The target, an AlpA family phage regulatory protein from Methylobacterium: MTILQSLPPDIARRRIIGTRDAAAYCGVSEKTFRRMQAAGTIPEPLKLSIRKLGWRIGDLLDWQDCRQTGRAWKDCQGVNAASTPA

The starting nanobody: QVQLQESGGGLVQAGGSLRLSCAASGGTFSNSIMGWFRQAPGKEREFVAASDGIGGSPYYADSVRGRFTISRDNAKNTVYLEMNSLKPEDTAVYYCAADANGVPGSSSLEIKFFWGQGTQVTVSS

Predicted structure:
């Protein structure tokens, strides 16, 4: 059992990982991940500093769940207009 | 290398207040989840409160919501737990925890915490 299983999901989902780790988390190369970012087909990153991006693990999980349904990411998220992340 | 040092525990009467501090050294935790857990004798360690480090609202266990406040000072690498309206059931060893997301190449799908040694809080009836 990992400590993650003891942490409430709402806060555990906020863990931040960088671009390389986010690509690996999604099962794609970093090059492919950057193309997906440019195309707007993955969650928007957070700017952690002027030169550093990060992704919430929870957003990447929602993206993976969305892909399993066959829907485009924009159709799953709805968060940009006032929806909450899943 | 990374060390978490809790302080501020002690004996207090029910209804009283305590402020716990946890100073982190040997790393940068400004974007890390930091939080507090507690363990009473004969019970499993349980979650108390967490701060996400990215500006989101703190998260609290239902048993402490409204009585406890977590805060952090990134300049000091320190997280705090203000405990008010303390009850005998709050008696436990309180542990500070910090996610090691400041370690390059942390590709684990799970949060890995560094833990402090714990500080005893005893609330007398």
């Amino acid at each position: 059992m990992t400590i993650l299983q003891s942490l409430p999901p709402d806060i555990a989902r906020r863990r931040i990982i960088g671009t390389r780790d986010a690509a690996a988390y999604c099962g794609v190369s970093e090059k492919t991940f950057r193309r997906m970012q440019a195309a707007g087909t993955i969650p928007e990153p957070l700017k952690l500093s002027i030169r550093k991006l990060g992704w919430r693990i929870g957003d990447l999980l929602d993206w993976q769940d969305c892909r399993q349904t066959g829907r485009a990411w924009k159709d799953c998220q709805g968060v940009n207009a006032a929806s909450t992340p899943a | 290398q990374v060390q978490l040092q809790e302080s501020g525990g002690g004996l207090v009467q029910a209804g009283g207040s305590l402020r716990l501090s946890c100073a982190a050294s040997g790393g940068t935790f400004s974007n890390s989840i930091m939080g507090w857990f507690r363990q009473a004798p004969g019970k499993e360690r349980e979650f108390v409160a967490a701060s996400d480090g990215i500006g989101g609202s703190p998260y609290y266990a239902d048993s402490v919501r409204g009585r406890f406040t977590i805060s952090r000072d990134n300049a000091k690498n320190t997280v705090y737990l203000e405990m008010n309206s303390l009850k005998p059931e709050d008696t436990a060893v309180y542990y500070c925890a910090a996610d090691a997301n400041g370690v390059p190449g942390s590709s684990s799908l799970e949060i890995k915490f560094f833990w402090g040694q714990g500080t005893q809080v005893t609330v007398s009836s």

The site took in the target's hydrophobic N-terminal stretch (I3, L7, P8, I11), the arginines R14 and R15, and nearby I16, Y25 and L48. All three CDRs and part of the nanobody framework met this surface. Numbering runs sequentially along each chain, not by an antibody scheme. Computation, rather than experiment, supplied every structure and binding outcome described here.

## Variant 1: positions 50 and 109

The swaps were A to E at position 50 in CDR2 and L to R at position 109 in CDR3. A50 had rested on target I11, and L109 on target Y25. For this pair, predicted binding was far lower than for the starting design. No reliable pose emerged. Charges probably suited these hydrophobic contacts poorly, though neither swap was tested alone.

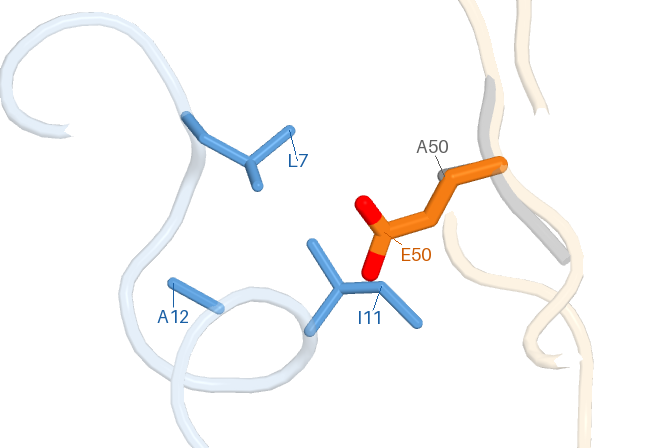
A to E at position 50, overlaid on the earlier pose, with the old side chain gray, the new one orange and target L7, I11 and A12 blue. Here and below, any dashes link polar atoms that lie close in one sampled model; the text goes by what most predictions agree on, which may be fewer bonds.

## Variant 2: position 56

G to D at position 56 replaced a CDR2 glycine that grazed target R14. Versus the running best, still the starting design, it was predicted to bind worse. D56 found no lasting partner despite the nearby arginine. The loop may have needed glycine's backbone freedom.

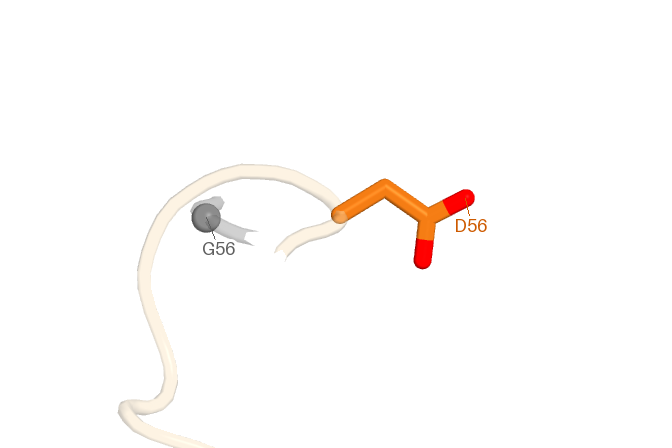
G to D at position 56, with the old binder laid onto the new pose.

## Variant 3: positions 111 and 113

Consider I to F at position 111 with F to L at position 113, in CDR3, where the old residues touched target R15 and L7 respectively. Together they improved modelled binding and were carried forward. F111 lay against target I3, L4, R15 and I57 and made a backbone-to-backbone hydrogen bond with I3, which L113 also touched. The ring at 111 plausibly filled a hydrophobic hollow, but the credit belonged to the pair.

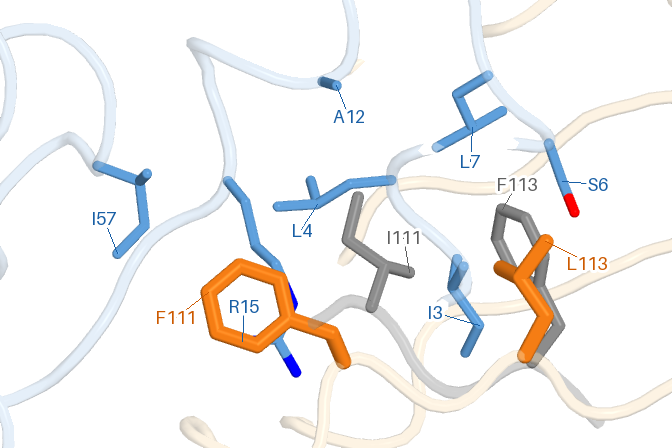
I to F at position 111 and F to L at position 113, among target I3, L4, L7, R15 and I57.

## Variant 4: positions 52 and 59

CDR2 received D to G at position 52 and Y to F at position 59. D52 had formed a salt bridge with target R14, while Y59 covered target P8, D10 and I11. The swaps left the nanobody a far weaker binder in the prediction. G52 made no stable contact, and F59 kept only target P8. Either loss could have mattered.

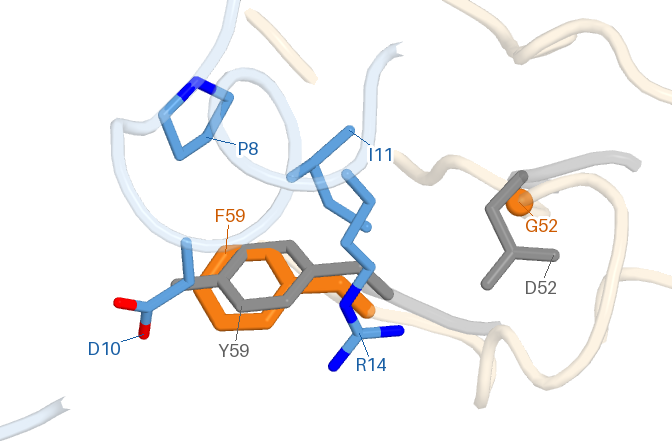
D to G at position 52 and Y to F at position 59, beside target P8, D10, I11 and R14.

## Variant 5: position 31

N to L at position 31 changed a CDR1 residue that leaned on target L48. For this swap, computed binding was higher, and it joined the running best. L31 met target I16 and formed a backbone hydrogen bond with target R15. A nonpolar side chain likely settled more readily beside the isoleucine.

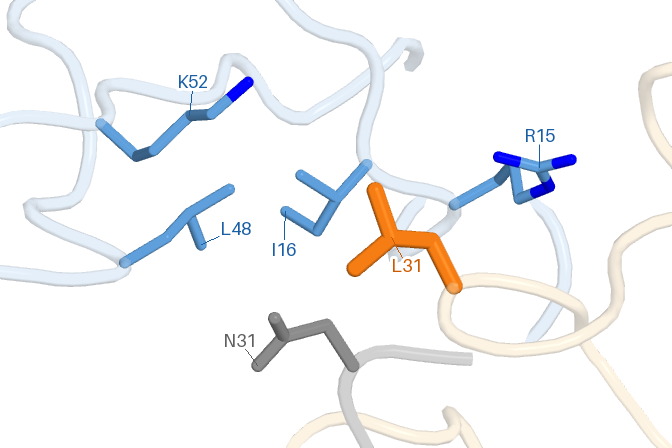
N to L at position 31, near target R15, I16 and L48.

## Variant 6: position 57

S to I at position 57 replaced a CDR2 serine that had a backbone hydrogen bond with target R14. Versus the running best, the variant was expected to bind worse. The isoleucine touched target R14 but lost the bond, apparently a poor trade.

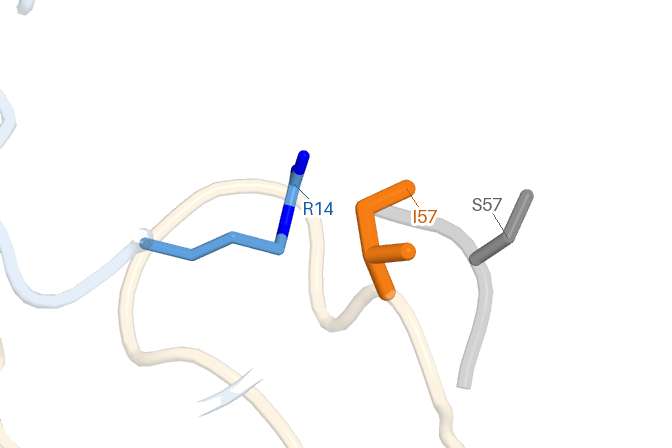
S to I at position 57, beside target R14.

## Variant 7: position 52

Consider D to S at position 52, which altered only the salt-bridge partner of target R14. It greatly worsened predicted binding. S52 still touched the arginine but could not pair with its charge, and binder contacts with target R15 and I16 were lost elsewhere. Together with variant 4, this suggested that the negative charge anchored CDR2.

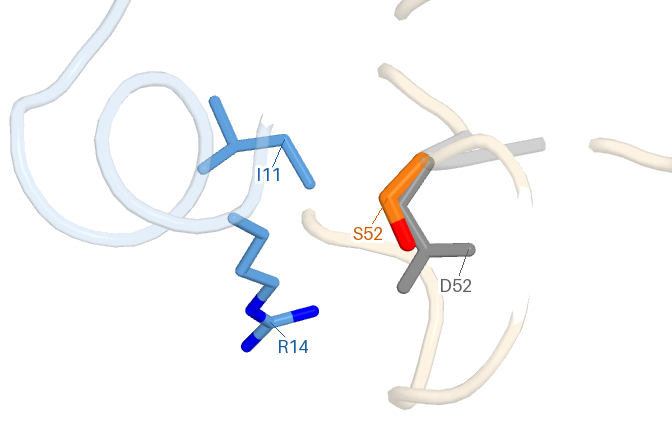
D to S at position 52, near target I11 and R14.

## Variant 8: position 31

L to M at position 31 replaced the leucine that touched target I16 and hydrogen-bonded to target R15. The swap left a weaker predicted binder. M31 reached both I16 and L48 on the target, but the backbone bond disappeared. Of the three residues tried here, only leucine made that bond, so its branched shape may have positioned the backbone best.

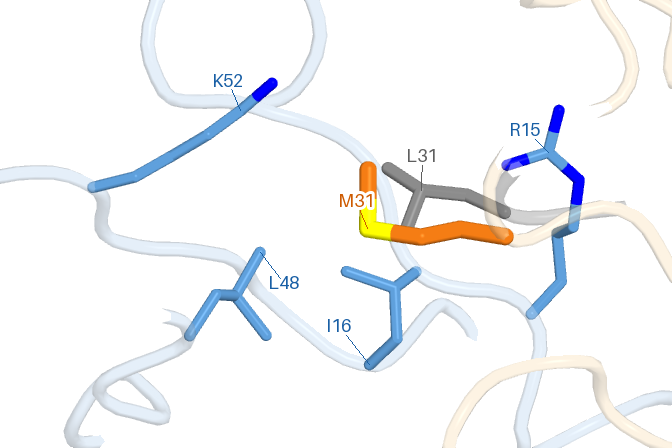
L to M at position 31, near target R15, I16 and L48.

## Variant 9: position 99

D to W at position 99 replaced a CDR3 aspartate that touched target I3 and formed a salt bridge with target R15. For this swap, modelled binding was far lower. The nanobody could not be placed with confidence. Lost charge pairing, the bulk of the indole ring, or both were likely responsible.

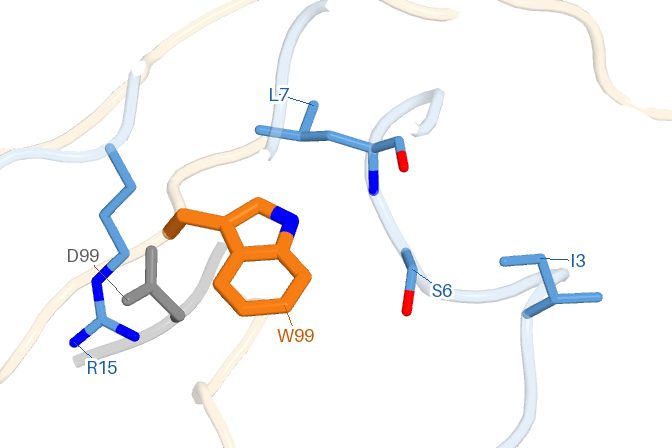
D to W at position 99, near target I3, S6, L7 and R15.

## Variant 10: positions 57 and 113

S to R at position 57 came with L to P at position 113. The old residues had made backbone hydrogen bonds with target R14 and M1 respectively. Versus the running best, the pair was predicted to bind far worse. The pose shifted, binder R57 sat near the like charge of target R14, and P113 held no contact. Repulsion may have contributed, as may proline's rigid backbone and missing amide hydrogen.

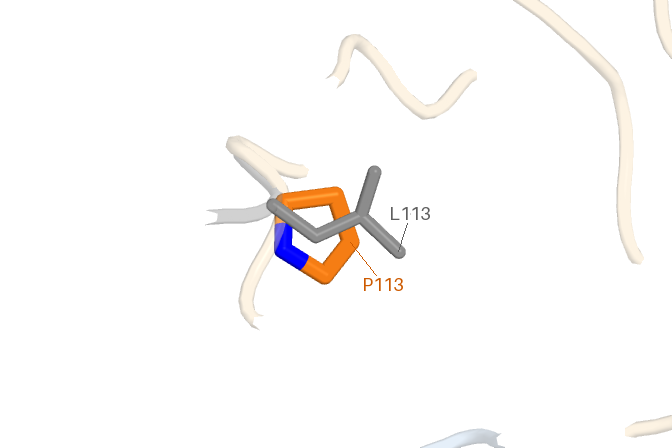
L to P at position 113, with the old binder laid onto the new pose.

## Variant 11: position 57

Consider S to K at position 57, again at the serine bonded to target R14. It left predicted binding about the same and was not carried forward. K57 preserved the backbone hydrogen bond. Positive charge was thus tolerable here, and keeping the bond seemed to be what mattered.

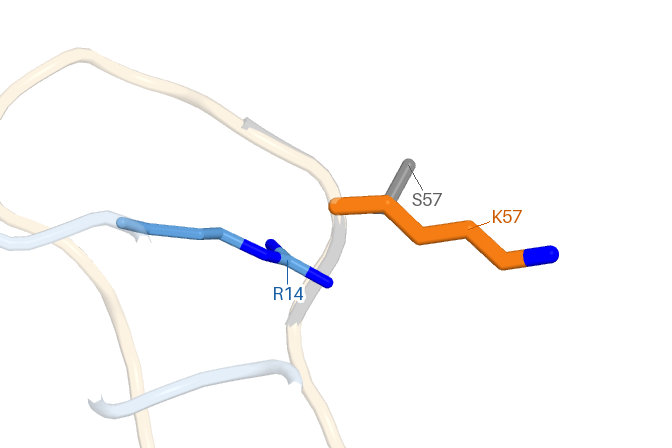
S to K at position 57, beside target R14.

## Variant 12: position 109

L to K at position 109 changed a leucine nestled against target D21, A24 and Y25. The swap left the nanobody a weaker binder by computation. K109 retained only target Y25, and binder S108 lost its hydrogen bond to target D21. This helical surface appeared to prefer a compact nonpolar group, even with an acid nearby.

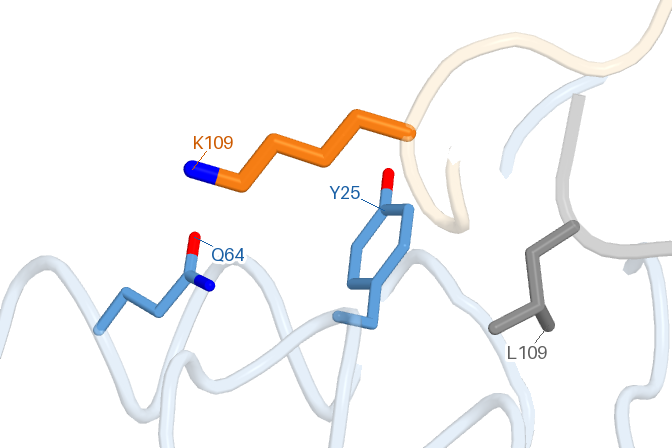
L to K at position 109, near target Y25 and Q64, with the old binder laid onto the new pose.

## Variant 13: positions 32 and 109

The swaps were S to G at position 32 in CDR1 and L to R at position 109. S32 had only brushed target R15, while L109 covered target D21, A24 and Y25. For this pair, expected binding was lower. G32 remained marginal. R109 touched target Y25 and hydrogen-bonded to its backbone but gave up the other two contacts. The resemblance to lysine pointed to lost packing, although the glycine could also have contributed.

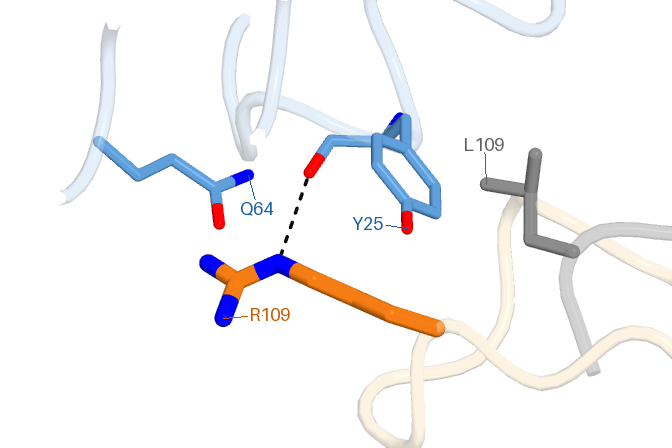
L to R at position 109, near target Y25 and Q64, with the old binder laid onto the new pose.

## Variant 14: position 33

I to Y at position 33 enlarged a CDR1 residue lying against target L7 and R15. Versus the running best, it was modelled to bind far worse. No dependable pose was found, perhaps because the ring was too large for the space.

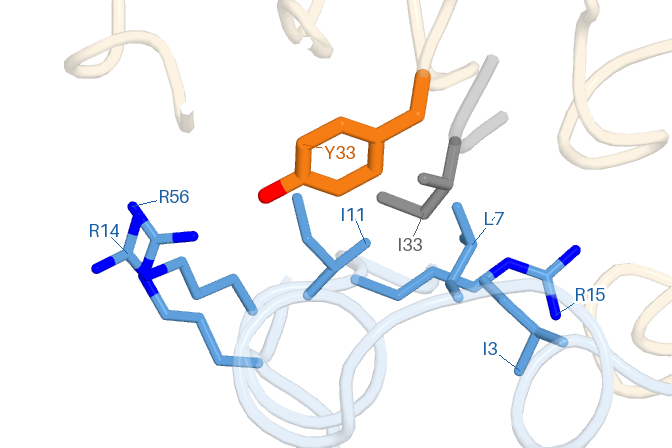
I to Y at position 33, among target L7, I11, R14 and R15.

## Variant 15: position 56

Consider G to K at position 56, the glycine at the fringe of target R14. It worsened computed binding. K56 made no persistent contact, so the contacts offered little explanation. Since both charges had fared worse, losing glycine itself seemed the likelier cause.

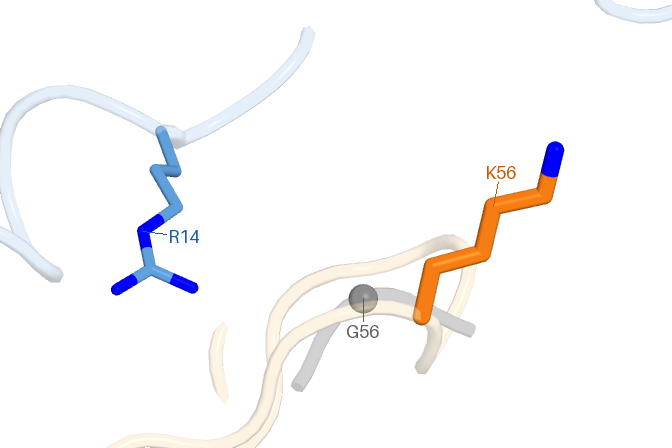
G to K at position 56, near target R14.

## Variant 16: position 101

N to D at position 101 changed a CDR3 residue that hydrogen-bonded to target R15. The swap left a stronger predicted binder and was kept. D101 formed a salt bridge with that arginine, adding charge with little change in shape. The attraction presumably outweighed repulsion from nearby target D21.

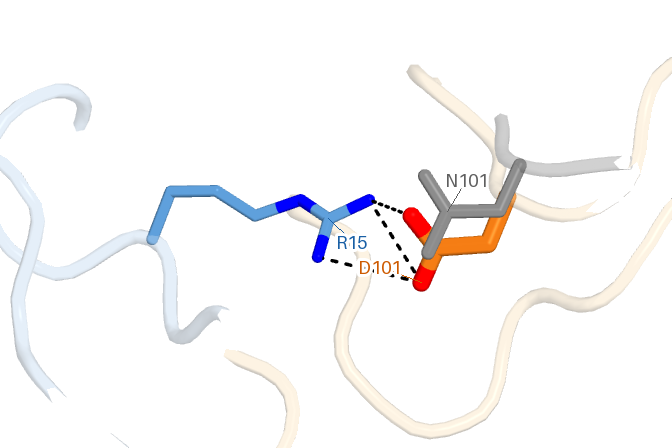
N to D at position 101, beside target R15.

## Variant 17: position 111

F to V at position 111 removed a ring that by now touched target I3, R15, I17, Y25 and I57. For this swap, predicted binding was lower. V111 kept only the contact and backbone bond with target I3. Valine was probably too small to span the patch, which supported a role for the ring in variant 3.

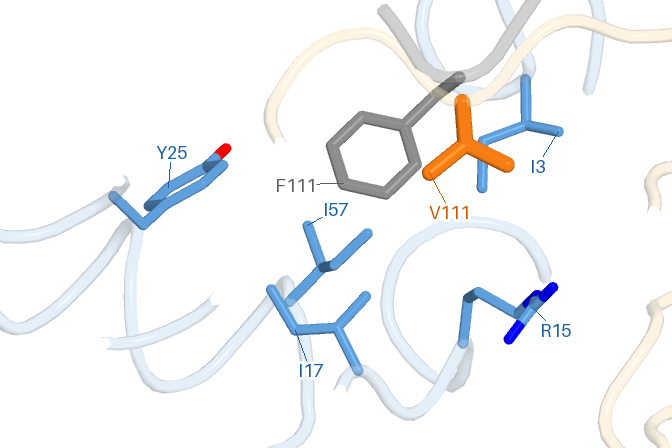
F to V at position 111, among target I3, R15, I17, Y25 and I57.

## The overall best

Variant 16 was the best design, predicted to bind far better than the start and with a confidently modelled interface. It carried N to L at position 31, N to D at position 101, I to F at position 111 and F to L at position 113.

Its sequence: QVQLQESGGGLVQAGGSLRLSCAASGGTFSLSIMGWFRQAPGKEREFVAASDGIGGSPYYADSVRGRFTISRDNAKNTVYLEMNSLKPEDTAVYYCAADADGVPGSSSLEFKLFWGQGTQVTVSS

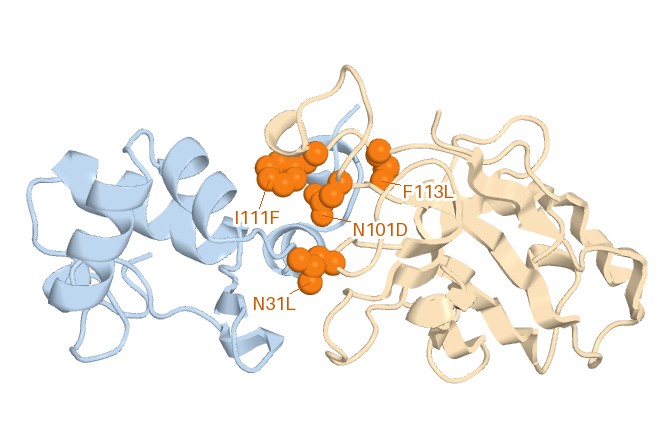
The final complex, with the target pale blue, the binder pale orange and the side chains that differ from the start as orange spheres.

## What the target wanted

The predictions favored aspartates facing the target's two arginines: binder D52 for R14, and binder D99 and D101 for R15. Around these they favored well-fitted hydrophobic side chains, with phenylalanine at 111 spanning the patch around target I3, leucine at 109 on target A24 and Y25, and leucine at 31 beside target I16. Backbone hydrogen bonds at binder positions 31, 57 and possibly 113 also appeared worth preserving.

They disfavored removing the acids at 52 or 99, shrinking 111, placing a bulky ring at 33 or a long positive side chain at 109, and giving up glycine at 56 for a charged residue. Glutamate at 50 and proline at 113 remained suspect, though each was tried only alongside another swap.